# A nanobody against a putative bacterial endonuclease

A glutamine sits on a loop just past the end of a strand in the target, a putative bacterial endonuclease. Its amide can both give and accept hydrogen bonds, while its stem offers a surface to lean on. The structures and outcomes described here are all computed predictions, so experiments might show different effects on binding.

Target sequence: MYYIYILRCQDNSLYIGITTDIKRRFHEHISKANKGAKYTKAHAVESIEFCMVCQNRSIASKMEYRLKTLSKKQKENLIQNHDNLKIYFQDQLDLSLYEIIQVNIE

Starting nanobody: EVQLVESGGGVVQPGGSLRLSCAASGFTYEIILMYWYRQAAGIERELIASINRNGVIDYVDSVKGRFTISRDNSENTMYLQMNSLRAEDTGLYYCTAVTSIITSSTGWGGLYWGQGTLVTVSS

Computed backbone of the complex, before any changes:
């Protein structure tokens, strides 16, 4: 399976990626985001704000591409109200291929 | 306690059939995606079939037309009907499940693996 995710960074920016292992990839992002600085890892990546799961890489990559075309405001709207997924993409993607999941980082 | 238990593996001849089951129990969150992996000796685990809660099914090309995945929501059980079995289908078959919530404090619970059930196709 594949995860499609949106990360919130400390500077309030959003990052979009895909992975087969959400735990490993989140830890990699924390490590990469703090590369070359003694600043704490928490200052680069703060949270996973949005996550989807799907069955294969091809459909994961299609969603990743479409999410990357959104403006910052549209990404924030999607995070706040998941119904925006249909509004933005129902004509471009078969949304029955994707499931929104909640990932809680403690 | 959350569990996935595979069953139905065995020894069959080429062209034979087997029906695998994956029984899920102890889940508190909704299971939204279930799938089968297989692992042959010396090879990485391969995703072979999956079914989401909307009934959307995906297969890899090597099993299309021979394998059928299904899910019984009332029993929380997934099945894999394997027909026209070949020697290359030999391996350890695992089921997995993804829930609607994954939590880091429980070891990233919401992705679970069974112990596997062995399928051997030999003459």
């Amino acid at each position: 399976m594949y995860y499609i995710y949106i990360l919130r960074c400390q500077d309030n920016s959003l990052y979009i990626g895909i992975t087969t292992d959400i735990k490993r990839r989140f830890h990699e992002h924390i490590s990469k985001a703090n590369k070359g600085a003694k600043y704490t890892k928490a200052h680069a990546v703060e949270s996973i704000e949005f996550c989807m799961v799907c069955q294969n890489r091809s459909i994961a990559s299609k969603m990743e591409y479409r999410l990357k075309t959104l403006s910052k405001k549209q990404k924030e709207n999607l995070i706040q109200n998941h119904d925006n997924l249909k509004i933005y993409f129902q004509d471009q993607l078969d949304l029955s291929l994707y499931e929104i999941i909640q990932v809680n980082i403690e | 306690e959350v569990q996935l238990v595979e069953s139905g593996g065995g020894v069959v001849q080429p062209g034979g059939s087997l029906r695998l089951s994956c029984a899920a129990s102890g889940f508190t969150y909704e299971i939204i995606l279930m799938y089968w992996y297989r692992q042959a000796a010396g090879i990485e685990r391969e995703l072979i079939a999956s079914i989401n809660r909307n009934g959307v099914i995906d297969y890899v090309d090597s099993v299309k037309g021979r394998f059928t995945i299904s899910r019984d929501n009332s029993e929380n059980t997934m099945y894999l009907q394997m027909n026209s079995l070949r020697a290359e289908d030999t391996g350890l078959y695992y089921c997995t499940a993804v829930t609607s919530i994954i939590t880091s404090s429980t070891g990233w619970g919401g992705l679970y693996w069974g112990q596997g059930t062995l399928v051997t196709v030999s003459s």

Numbering runs sequentially along each chain, not by an antibody scheme. The glutamine is target Q55, and it faces the binder's CDR2. CDR1 reaches target M1 and E99, while CDR3 pairs backbone to backbone with target Q102 and N104. Each candidate makes its swaps in the running best binder and is compared with it.

## CDR3 along the target's C-terminal stretch

S105P ranks worse than the starting design. Binder S105 has no lasting contact with the target, yet with proline there the complex cannot be placed reliably. Proline restricts the backbone and removes its amide hydrogen, so it may disturb the shape of CDR3.

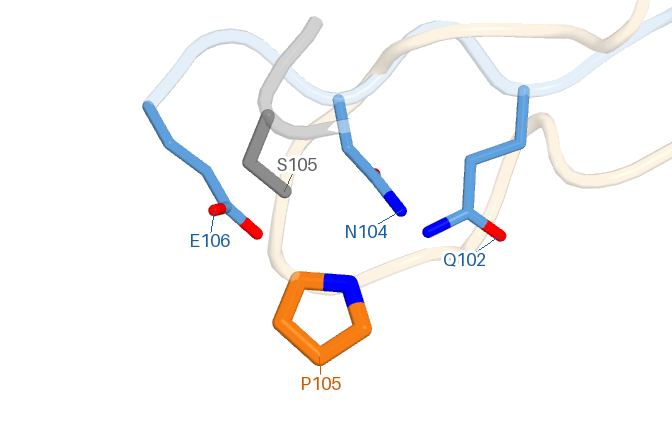
S105P laid onto the earlier pose, with the old side chain gray, the new one orange, and target Q102, N104 and E106 blue. Here and below, any dashes link polar atoms that lie close in one sampled model; the description keeps to bonds found in a majority of the models.

S100T ranks better and is carried forward. Threonine keeps serine's backbone pairing with target Q102. Further along, binder I102, S104 and T106 all gain contact with target K23, while binder W108 leaves it, binder T103 eases off target N104, and binder N54 loses its hydrogen bond to target E99. A β-branched residue favors an extended backbone, which may reseat the loop.

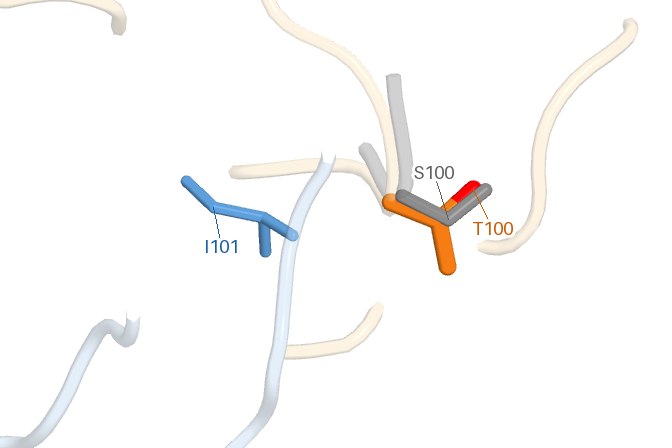
S100T beside target I101.

## The polar contacts of CDR2 and CDR3

Together, D58N and T99K rank far worse, leaving no dependable binding mode. In the running best, binder D58 hydrogen-bonds to target N56, and binder T99 only grazes target I101. Removing a negative charge or adding a long, positive side chain could each be responsible.

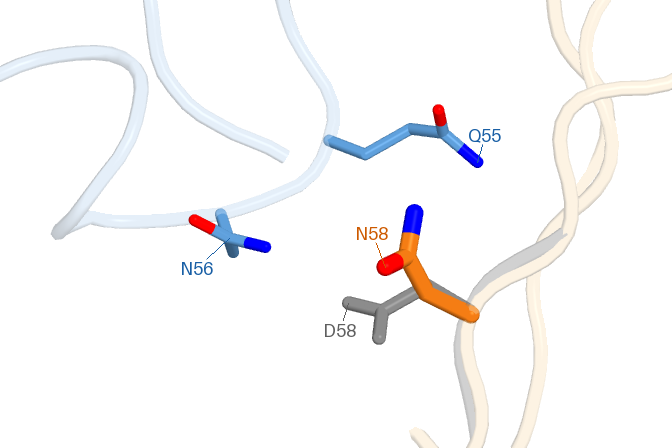
D58N laid onto the earlier pose, near target Q55 and N56.

The candidate with S50A and T106H is predicted to be very harmful. Binder S50 hydrogen-bonds to target Q55, and the backbone of binder T106 to target K23. Alanine has no hydroxyl and histidine adds bulk, but the new pose is too uncertain to show what breaks, and neither swap can be singled out.

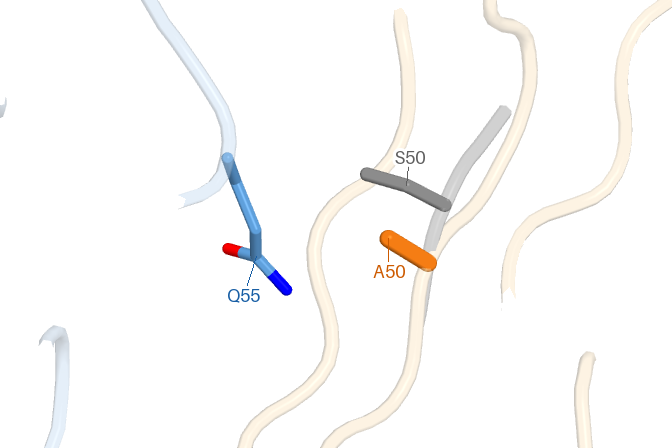
S50A next to target Q55.

T103G ranks far worse. Binder T103 merely brushes target K23, N104 and I105, and glycine holds no stable contact. The whole binder shifts, however: despite new contacts with target M1, Q55 and Q102, CDR2 loses its hydrogen bonds to the target S96 backbone and its packing on target E99. Glycine may leave CDR3 too flexible to set the orientation.

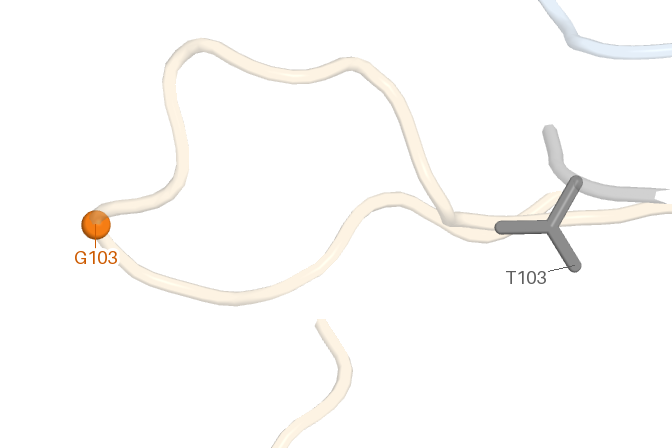
T103G, with the old binder laid onto the new pose and no target residue close enough to draw.

In CDR2, D58Y ranks worse. The aspartate's hydrogen bond to target N56 gives way to a tyrosine lying against target Q55. The added surface apparently does not repay the loss of a short polar link.

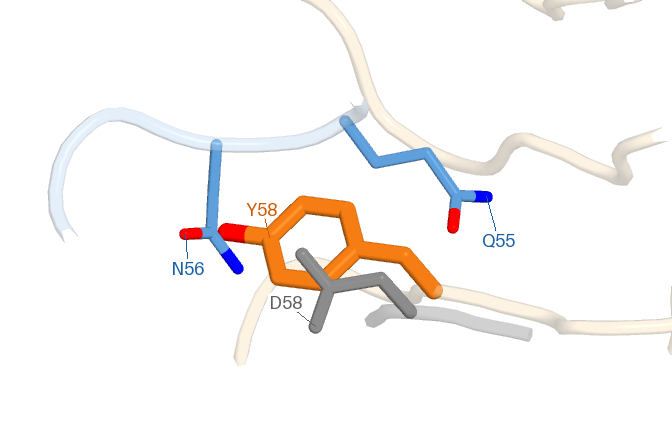
D58Y with target Q55 and N56.

## The flanks at target Y3 and L97

G109N is predicted to be harmful. The backbone of this CDR3 glycine hydrogen-bonds to target Y3. Asparagine instead bonds to the backbone of target T20 and rests on target D21, while binder Y35 gains a bond to the target M1 backbone. These additions seem a poor exchange for the original arrangement.

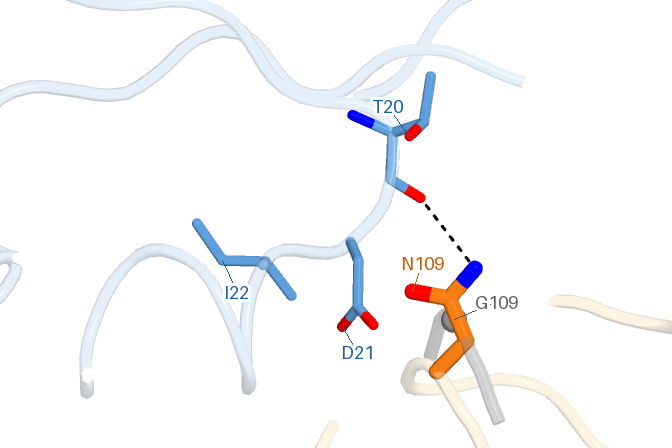
G109N near target T20, D21 and I22.

With N52L, the design ranks better and becomes the running best. The CDR2 asparagine hydrogen-bonds to the backbone of target S96, whereas leucine nestles against target Q55 and L97. Covering the glutamine's stem and a nonpolar neighbor probably outweighs that bond, even though binder I101 also loses its packing on target Q102.

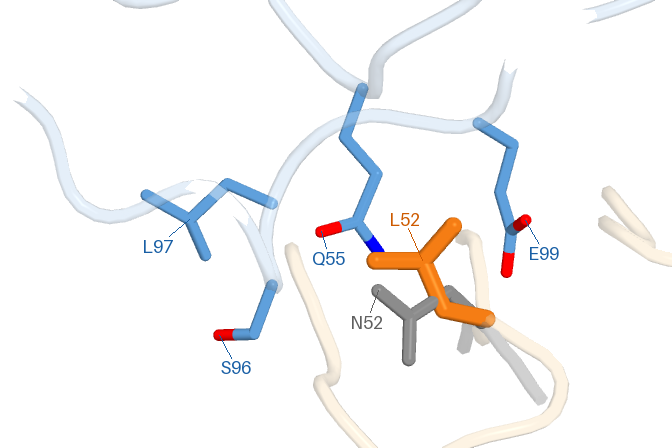
N52L among target Q55, S96, L97 and E99.

G109Y ranks far worse. Tyrosine lies against target D21, and the backbone bond to target Y3 is again lost. Among other rearrangements, binder L33 moves from target V53 and Q55 to M1, and binder I102 leaves target K23. Making room for the ring seems to unsettle distant parts of the interface.

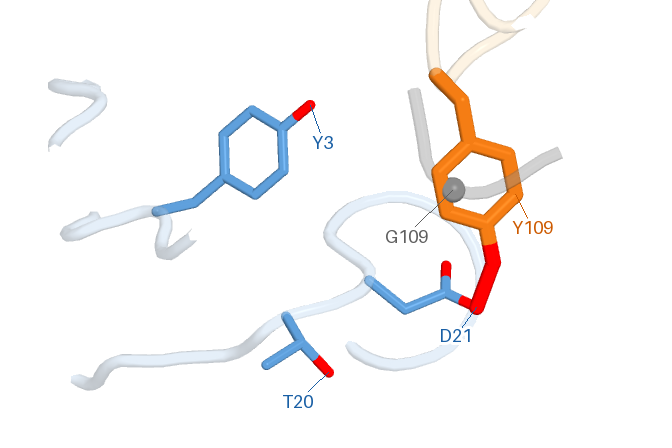
G109Y with target Y3, T20 and D21.

## The Q55 loop and the helix at K23

D58Y, now made alongside binder L52, again ranks worse. The ring touches both target Q55 and N56, but the aspartate already packs against the first and hydrogen-bonds to the second. Binder L33 also trades target V53 for M1. The same result in both backgrounds suggests that the hydrogen bond matters here.

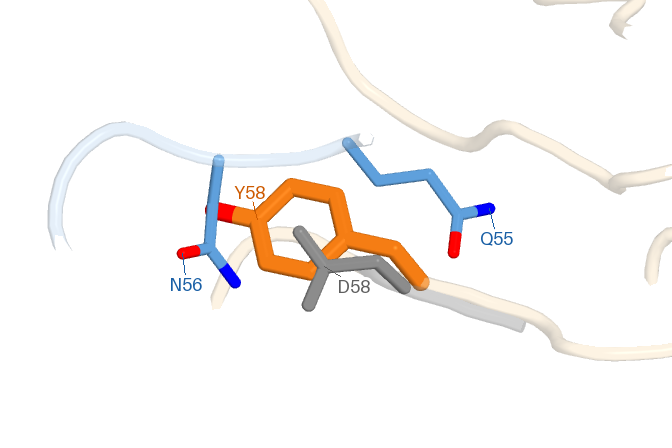
D58Y beside target Q55 and N56.

Pairing I32V with S104E is predicted to be helpful, and both swaps are kept. In CDR1, valine rests on target E99 just as isoleucine does. In CDR3, glutamate retains the backbone bond to target K23 and reaches further, lying along target I105 and hydrogen-bonding to target H27 and the target E106 backbone. That makes the glutamate the likelier source of the gain, though neither swap is tested alone.

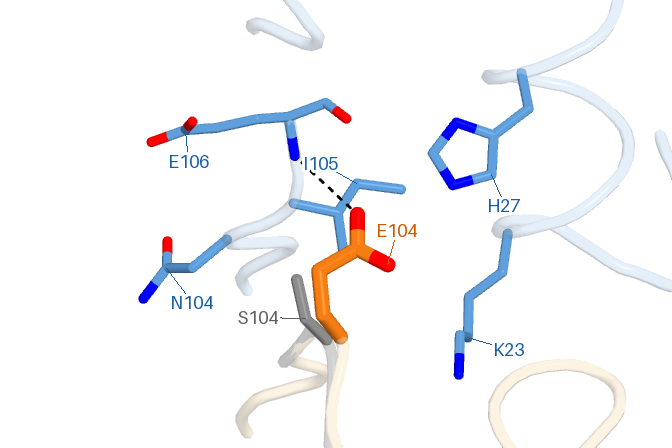
S104E among target K23, H27, N104, I105 and E106.

S50E with I51Q ranks far worse, and no trustworthy pose emerges. Binder S50 hydrogen-bonds to target Q55 through both backbone and side chain, while binder I51 hardly meets it. Glutamate may be too long for that close fit, or glutamine may disturb a position that usually faces the nanobody's core.

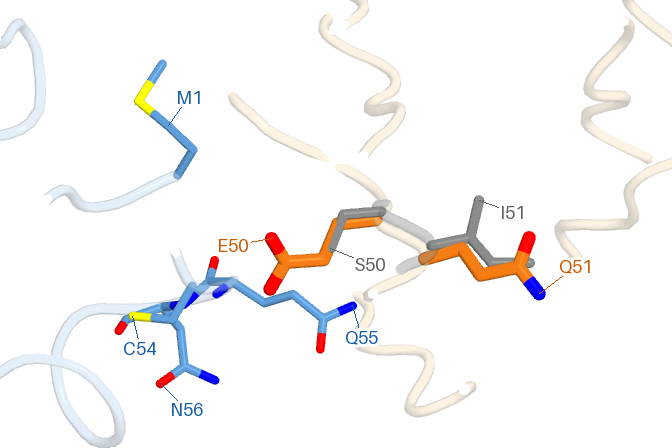
S50E and I51Q laid onto the earlier pose, near target M1, C54, Q55 and N56.

## The target's N-terminus and E99

V98I ranks about the same, so valine stays. At the base of CDR3, valine lightly touches target Y3, V53 and I101, and the larger isoleucine settles against target M1 and Y3. There seems to be room for the extra carbon but little reward for it.

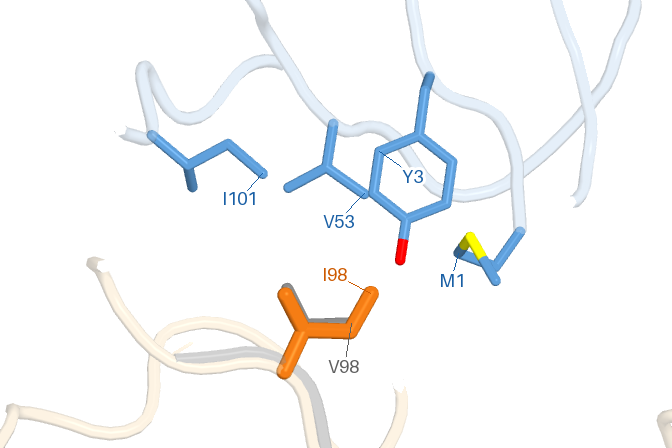
V98I with target M1, Y3, V53 and I101.

The combination of R53S and I57V ranks worse. Binder R53 lies along target E99 and forms a salt bridge with it, while serine scarcely reaches it. At binder position 57, either residue only skims target Q55. The lost charge pair is the natural explanation, although the swaps are not separated.

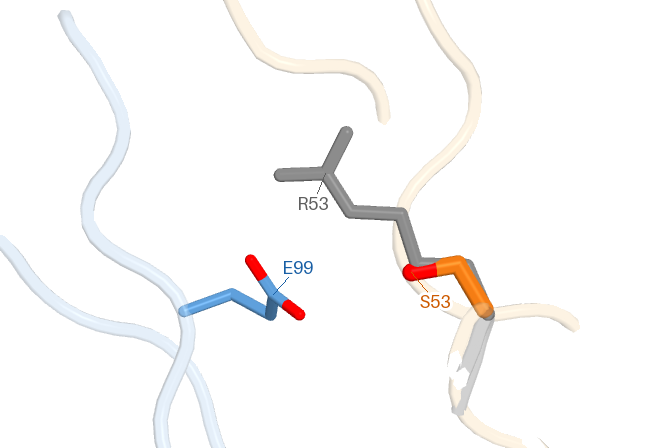
R53S opposite target E99.

L111A ranks better and joins the running best. The CDR3 leucine presses on target M1, whereas alanine makes only glancing contact with target M1 and Y3. Binder Y37, in the framework, now packs against that methionine and hydrogen-bonds to its backbone. The smaller side chain plausibly lets the target's N-terminus come closer to the framework.

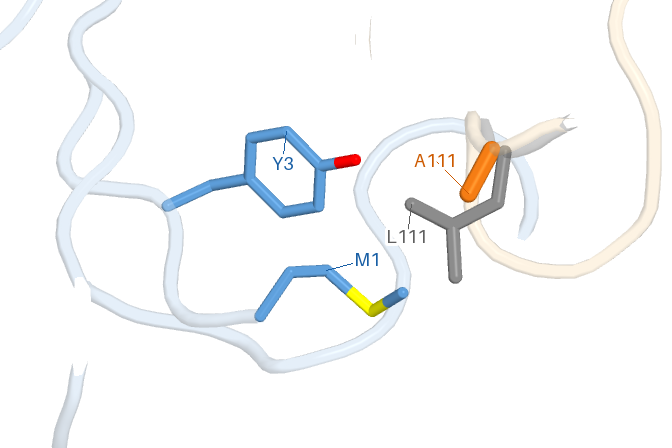
L111A near target M1 and Y3.

## Around target S96, Y3 and E99

V56Q is predicted to be harmless but no improvement, and it is not kept. The backbone bond from this CDR2 position to target Q55 survives, and glutamine adds a hydrogen bond to target S96, while binder V98 loses its packing on target V53. The backbone may be what counts at this position.

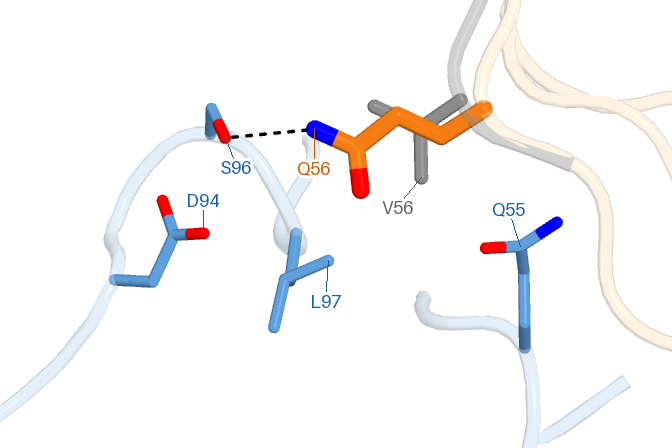
V56Q with target Q55, D94, S96 and L97.

G109V ranks worse. Valine loses the backbone bond to target Y3 and only grazes that residue and target T20. Binder L33 slips from target V53, C54 and Q55 to M1. Polar, aromatic and branched replacements all forfeit the same bond, which suggests that it depends on glycine's small size or backbone freedom.

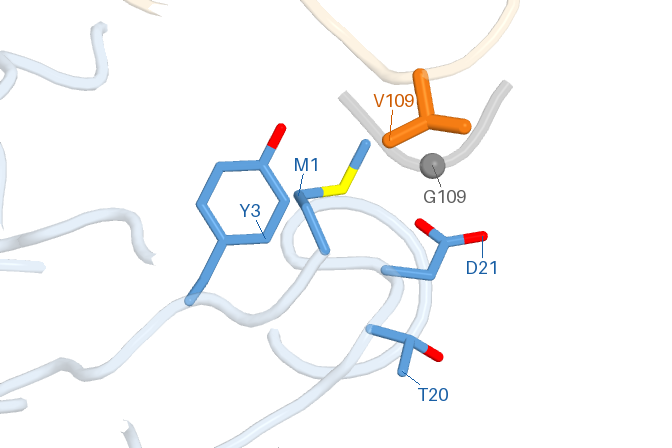
G109V near target M1, Y3, T20 and D21.

In CDR1, V32N ranks far worse. Valine leans on target E99, and with asparagine the binder has no convincing placement. The residues are similar in size and isoleucine also fits here, so a nonpolar, β-branched side chain may support the loop. The old contact alone does not explain so large a drop.

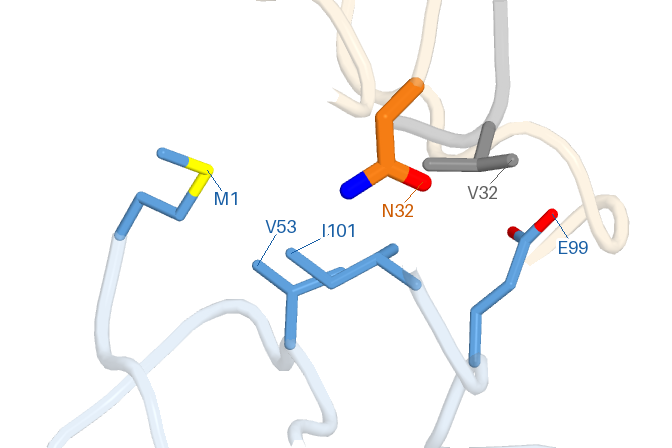
V32N with target M1, V53, E99 and I101.

## The whole interface

The best design overall carries I32V, N52L, S100T, S104E and L111A. It ranks far better than the start, and its interface is predicted with confidence.

Final nanobody: EVQLVESGGGVVQPGGSLRLSCAASGFTYEIVLMYWYRQAAGIERELIASILRNGVIDYVDSVKGRFTISRDNSENTMYLQMNSLRAEDTGLYYCTAVTTIITESTGWGGAYWGQGTLVTVSS

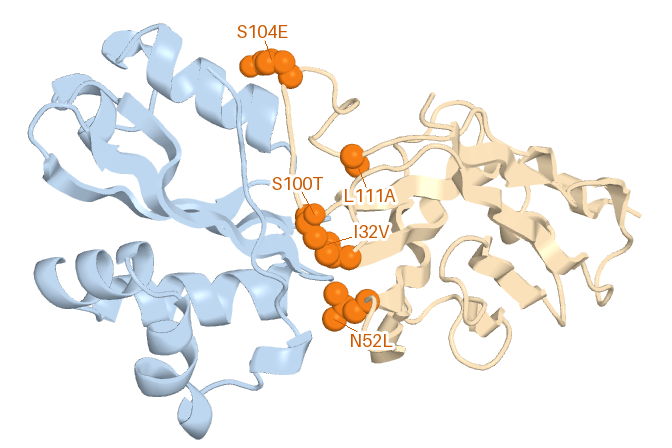
The final complex, with the target pale blue, the binder pale orange and the side chains that differ from the start as orange spheres.

The predictions favor a CDR3 that runs like a strand beside target Q102 and N104. Threonine suits binder position 100, and binder I102 fills the space among target Y3, I22, K23, I101 and V103. Glutamate at binder position 104, favored in combination with V32, extends this surface to target H27 and the target's C-terminus. Near the target's N-terminus, small residues are preferred: glycine at binder position 109 keeps the bond to target Y3, and alanine at 111 appears to leave room for binder Y37.

Around target Q55, the favored binder has short hydrogen-bonding side chains at positions 50 and 58, with leucines at 33 and 52 for packing. Target E99 is best met by arginine at binder position 53 and a branched, nonpolar residue at 32.

The predictions argue against proline at binder position 105, glycine at 103, tyrosine at 58, asparagine at 32, and every side chain tried at 109. Extra contact at 56 or 98 brings no expected gain, so a new contact is best weighed against whatever it displaces.